User: The target is carboxymuconolactone decarboxylase.

Target sequence: MELSPMELFQKEAPECAAAFNSLIQALIAREGLDQKTKQLIYIAMKTAMGDDRAVRAHLPMAKALGATREEMVDAVLLTLTVSGISGVLKVLPHIVEMYDTK

Starting minibinder: GIEKVEKEFKKLYEEAAKKLKKEQDKKIARDMFELVVVMMRNSTKSDEDLLEELYDYMTEADIEVRRWGSPDIQEAVKLFKEFMRRKLEEERAS

Structure prediction before any mutation:
Amino acid sequence: MELSPMELFQKEAPECAAAFNSLIQALIAREGLDQKTKQLIYIAMKTAMGDDRAVRAHLPMAKALGATREEMVDAVLLTLTVSGISGVLKVLPHIVEMYDTK
Amino acid sequence: GIEKVEKEFKKLYEEAAKKLKKEQDKKIARDMFELVVVMMRNSTKSDEDLLEELYDYMTEADIEVRRWGSPDIQEAVKLFKEFMRRKLEEERAS
Repeated sequence: MELSPMELFQKEAPECAAAFNSLIQALIAREGLDQKTKQLIYIAMKTAMGDDRAVRAHLPMAKALGATREEMVDAVLLTLTVSGISGVLKVLPHIVEMYDTK
Repeated sequence: GIEKVEKEFKKLYEEAAKKLKKEQDKKIARDMFELVVVMMRNSTKSDEDLLEELYDYMTEADIEVRRWGSPDIQEAVKLFKEFMRRKLEEERAS
């Protein structure tokens, strides 16, 4: 089984990967925003980048922090003003999977 | 087939969820389990392509819970990822 891109990064440059993870921990620890809001902003940023696979992975954690369907949709829709529709169209089906289908 | 994979994953999820203490971790695991079931039931892909998608999802989830999650949810997701890896390898070998 091949290494994922993140596992490969860890193998190729462990000191850089450690520093990168330390930066992430420092950002998570900041208190200006609550953790739900940080997740919604992160989801919006990844939507703008077209990285719907990262968004899909974050949805359960954001929902567990209390992000509602409406909050999730609004965060994603805001990206239309900066990145166009492509990311939004990739991500909306993942929101439906998380909130609407059971 | 995929129906058997779903039943085995449900058993794994139920066993892993019993070990989770925090309500937030239980919610994360439940939401992940339900999402995986939806992916399985709604897929029009071949079994191999679906298992690749599921393994890719679990790989991304593992990365993110190592950053954002407690040690307990990290262990549960590690088990889910390993399950999908094994099922993908079994499918490729058949």

None of these binders has been made or assayed; all structures and binding effects are predictions.

The first round is R67M, in binder helix 3, where Arg67 touches target Ile24 and makes a backbone hydrogen bond with Gln25. Is predicted binding tighter, looser or the same?

Reply: Tighter, so this becomes the reference, the design to beat. Met67 rests against target Phe20, and binder Thr59 and Asp62 gain contacts with target Pro5 and Ser4. This nonpolar patch probably suits methionine better than a charged side chain.

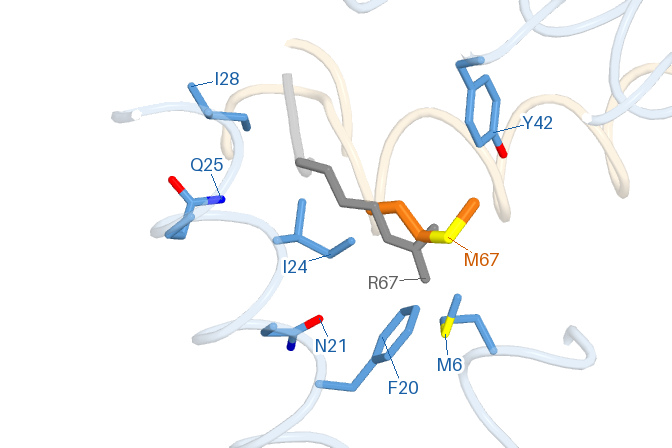
R67M near target Phe20, Ile24 and Gln25, with the old side chain gray, the new one orange and target residues blue. Dashes in these pictures mark polar contacts in a single prediction; the text follows the consensus of the predictions, so the two can differ.

User: Tyr57, in binder helix 3, lies against target Arg56 and Ala57. What does Y57R do to predicted affinity?

Reply: It reduces it. Arg57 forms a salt bridge with target Glu97 but sits close to target Arg56, which trades its salt bridge with binder Glu53 for one with Glu60. Charge repulsion and the missing ring may outweigh the gains.

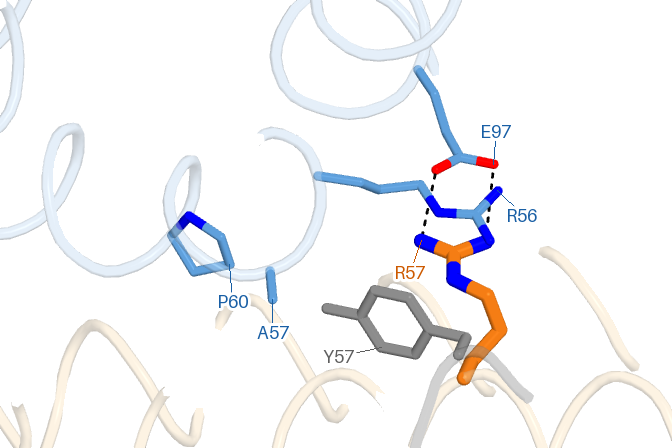
Y57R beside target Arg56, Ala57 and Glu97.

User: Leu35, in binder helix 2, touches target Glu97. Is the L35K variant expected to hold on as well as the reference?

Reply: No, far less well. Lys35 makes a salt bridge with target Glu97 and a hydrogen bond with His94, but approaches target Arg56, whose bridge to binder Glu53 disappears. Positive charge beside that arginine seems a poor replacement for nonpolar packing.

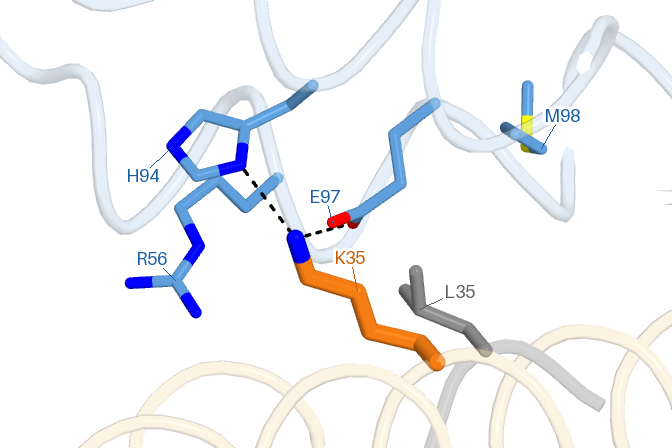
L35K among target Arg56, His94 and Glu97.

User: Lys78, in binder helix 4, only grazes target Glu7. What is the verdict on K78R?

Reply: Predicted binding is about the same, so Lys78 stays. Arg78 finds no lasting partner, which may explain the indifference. Binder Asp31 also loses its salt bridge to target Lys63, at no evident cost.

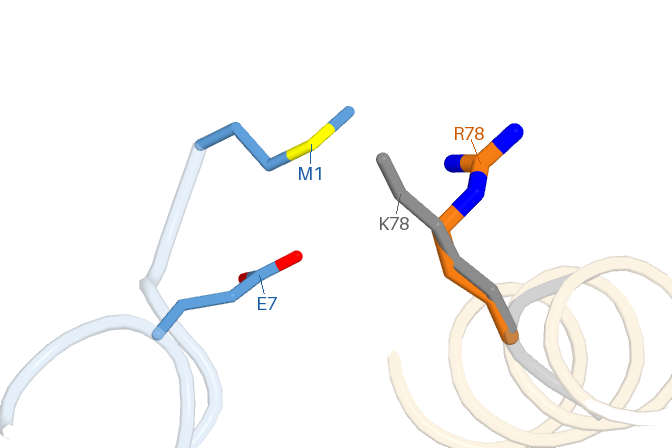
K78R with target Met1 and Glu7.

User: Arg66, in binder helix 3, leans on target Met6. How does R66Q affect modelled affinity?

Reply: It leaves it about level, and the reference stands. Gln66 still touches target Met6, while binder Met67 gains target Tyr42. The charge at position 66 appears dispensable.

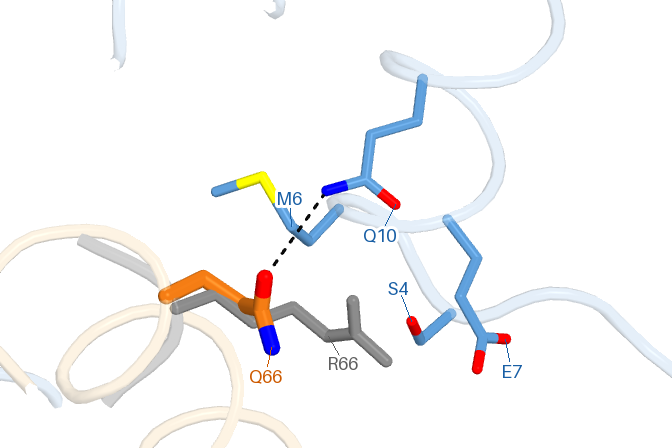
R66Q near target Met6 and Glu7.

User: Glu64, in binder helix 3, hydrogen-bonds to target Tyr42 and His58 and touches Ala57 and Met61. Does E64Y keep the predicted grip?

Reply: No, it holds on less well. Tyr64 retains only packing against target His58, and binder Val65 loses contact with target Met61. The bulky, rigid ring probably fits poorly where a slimmer chain reaches several neighbours.

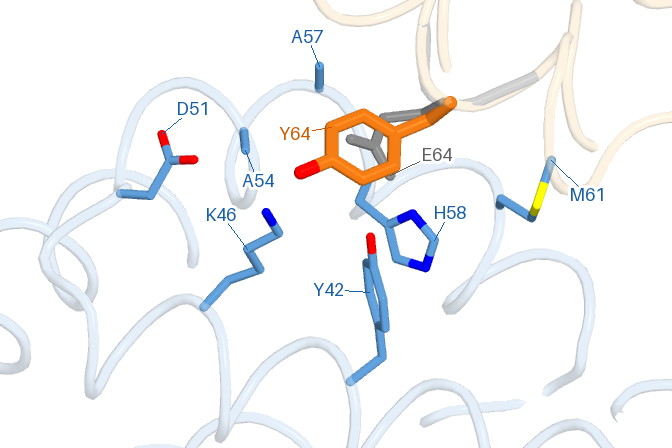
E64Y among target Tyr42, Ala57, His58 and Met61.

User: Met39, in binder helix 2, rests on target Arg56. Is computed binding tighter, looser or unchanged with M39Y?

Reply: Far looser. Tyr39 touches target Arg56 and Glu97, but binder Ile28, Tyr57 and Thr59 lose their respective contacts with target Pro60, Ala57 and Pro5. The ring may nudge the binder out of position, though the contacts do not fully explain so large a drop.

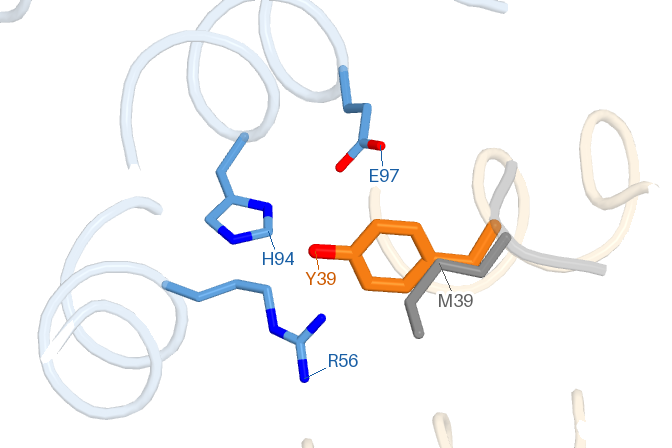
M39Y beside target Arg56, His94 and Glu97.

User: Arg85, in binder helix 4, brushes target Met1 and Glu2. What does R85K do to affinity?

Reply: It is predicted to leave it essentially alone, so Arg85 stays. Lys85 hydrogen-bonds to the backbone of target Glu2, and binder Lys81 to target Ser4. Such bonds near a chain end may gain little over bonds to water.

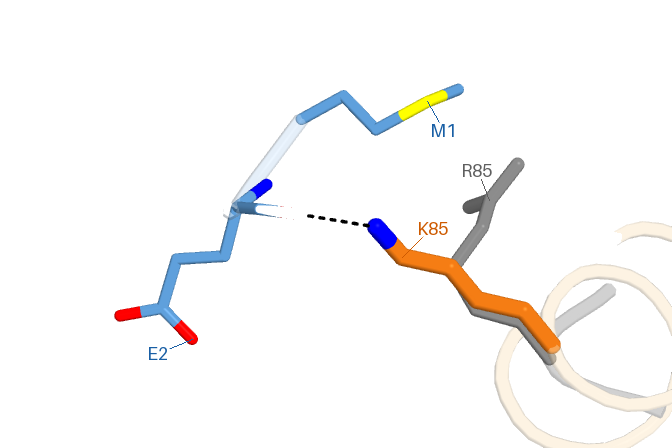
R85K with target Met1 and Glu2.

User: Gln24, in binder helix 2, meets target Ala64 and Leu65. Is Q24N expected to hold on as well?

Reply: Yes, about as well, though it is not adopted. The shorter Asn24 reaches only target Ala64, suggesting that the Leu65 contact contributes little.

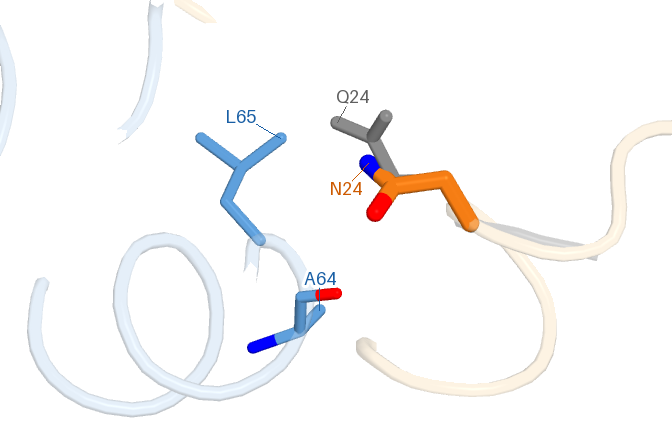
Q24N beside target Ala64 and Leu65.

User: Asp62, in binder helix 3, hydrogen-bonds to target Ser4. Tighter, looser or the same with D62Y?

Reply: About the same in the prediction, so Asp62 remains. Tyr62 lies against target Ser4 and Glu7, and binder Lys78 pairs with that glutamate. These gains may offset the lost hydrogen bond and the loss of helix 2 contacts with target Pro60 and Lys63.

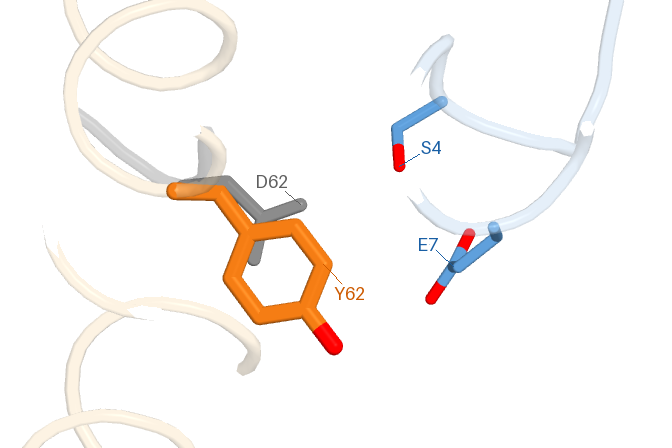
D62Y near target Ser4 and Glu7.

User: Met32, in binder helix 2, sits on target Pro60. Does M32I move the computed affinity?

Reply: Hardly, and the reference is unchanged. Ile32 touches the same proline, so either nonpolar shape seems adequate.

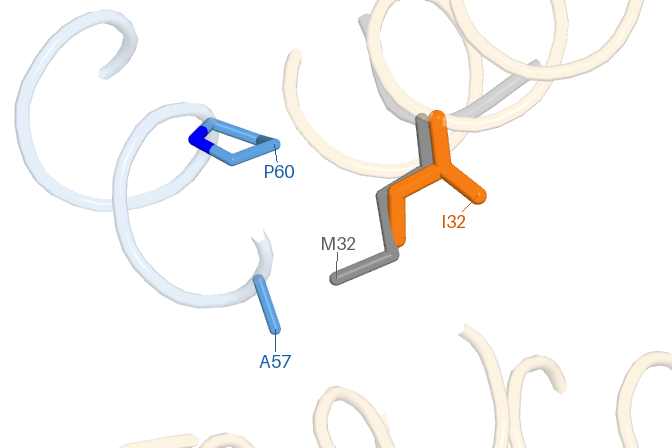
M32I beside target Ala57 and Pro60.

User: Back to binder Leu35, against target Glu97. Does the L35M variant hold on as well in the model?

Reply: Yes, just about, though Leu35 stays. Met35 keeps target Glu97 and adds Met98. Set beside the lysine result, this suggests that the position wants an uncharged, greasy chain, with some freedom of shape.

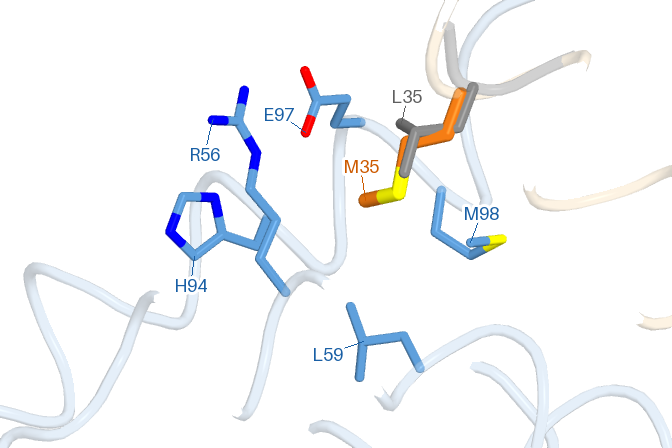
L35M among target Arg56, Glu97 and Met98.

User: Binder Met67 contacts target Phe20. What is the predicted verdict on M67I?

Reply: Much the same binding, so Met67 is kept. Ile67 touches target Phe20 and Ile24, while binder Trp68 exchanges target Ile24 for Met61. Hydrophobic character is probably what both residues offer over arginine.

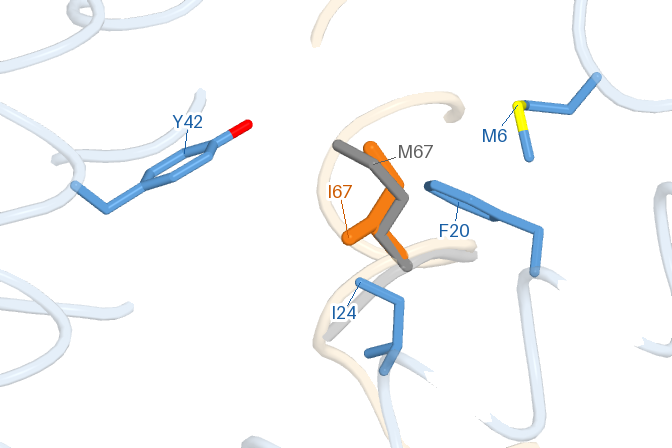
M67I near target Phe20, Ile24 and Tyr42.

User: What does E64M do to expected affinity, given binder Glu64's hydrogen bonds to target Tyr42 and His58?

Reply: It leaves it roughly unchanged, and Glu64 stays. Met64 forms neither bond but still nestles against target His58 and Met61. Nonpolar packing can apparently replace those bonds, which points to shape as tyrosine's problem.

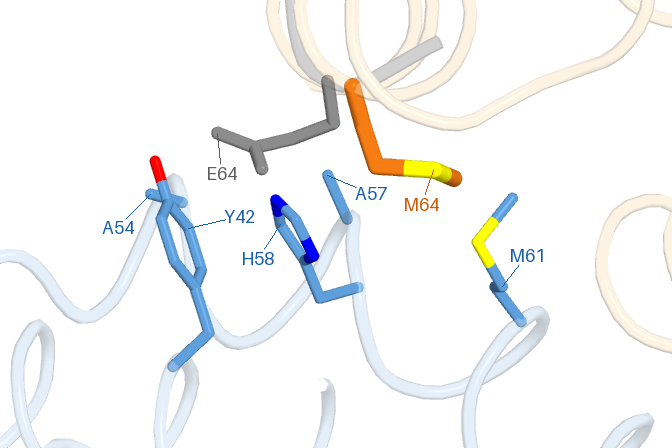
E64M among target Tyr42, His58 and Met61.

User: Lys81, in binder helix 4, touches target Ser4. Does K81R hold on as well as the reference?

Reply: Yes, and it is predicted to do even better, so K81R joins R67M in the reference. Arg81 touches the same serine. Its broader charged group might suit the target's N-terminal segment, but the contacts do not explain the gain.

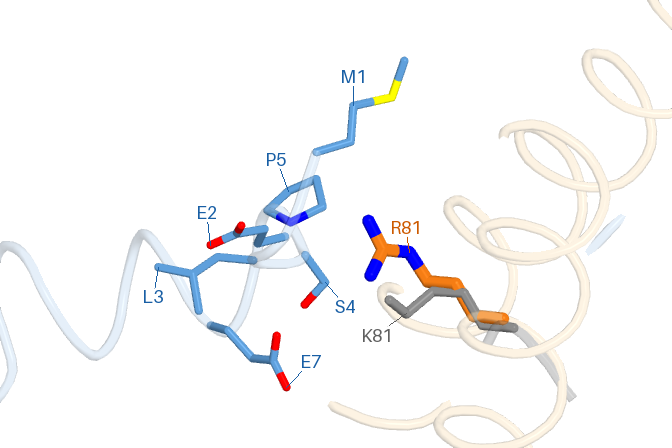
K81R near target Glu2, Ser4 and Glu7.

User: With Arg81 in place, binder Asp62 still hydrogen-bonds to target Ser4. Is modelled binding tighter, looser or the same with D62Y here?

Reply: About the same again, and it is left out. Tyr62 touches target Ser4 and Glu7, now hydrogen-bonding to the latter. Swapping one polar partner for another looks like an even trade.

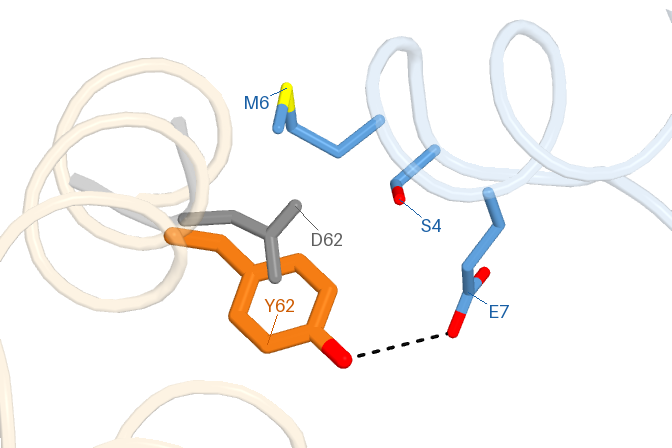
D62Y with target Ser4, Met6 and Glu7.

User: Asp31, in binder helix 2, forms a salt bridge with target Lys63. What does D31N do to predicted affinity?

Reply: It raises it, and the substitution is kept. Asn31 gives up the bridge but touches target Lys63 and Pro60, hydrogen-bonding to the proline's backbone. Binder Gln24 and Lys27 gain target Ala64, while binder Ile28 loses it and Pro60. The likely advantage is that an amide can donate a hydrogen bond to a backbone carbonyl, which charged aspartate cannot.

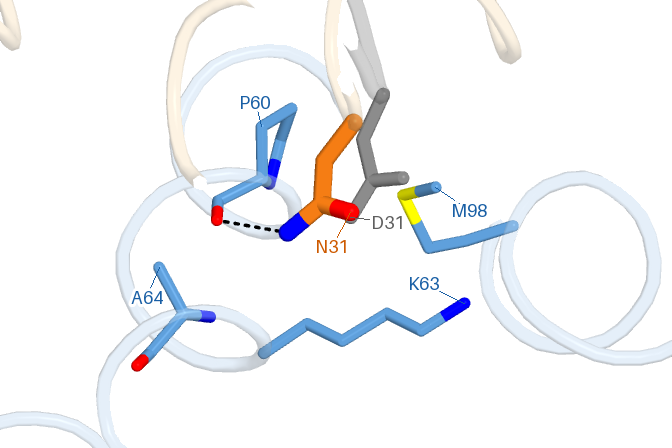
D31N beside target Pro60, Lys63 and Ala64.

User: Which design comes out best, and what does this target want from a binder?

Reply: The best carries R67M, K81R and D31N: GIEKVEKEFKKLYEEAAKKLKKEQDKKIARNMFELVVVMMRNSTKSDEDLLEELYDYMTEADIEVRMWGSPDIQEAVKLFREFMRRKLEEERAS

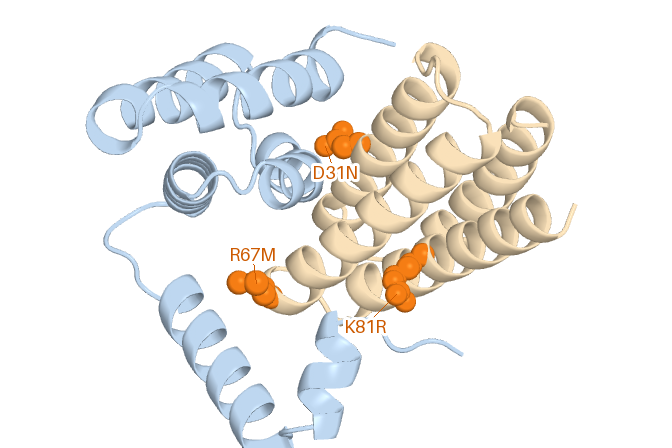
The whole complex, with the target pale blue, the binder pale orange and side chains that differ from the start as orange spheres.

It is predicted to bind far better than the starting design, with a confidently modelled interface.

On binder helix 2, the predictions favor asparagine at 31, facing the backbone of target Pro60, leucine or methionine at 35, and methionine over tyrosine at 39. On helix 3, they favor tyrosine over arginine at 57, a flexible glutamate or methionine at 64 against target His58, and methionine or isoleucine at 67 against target Phe20. On helix 4, they prefer arginine to lysine at 81. Binder Trp68 also packs into the interface and Glu53 pairs with target Arg56, though neither is varied. Binder positions 24, 32, 62, 66, 78 and 85 tolerate the substitutions tried.

The predictions argue against positive charge at binder positions 35 and 57, next to target Arg56, even when it brings a new salt bridge, and against a bulky tyrosine ring at 39 or 64.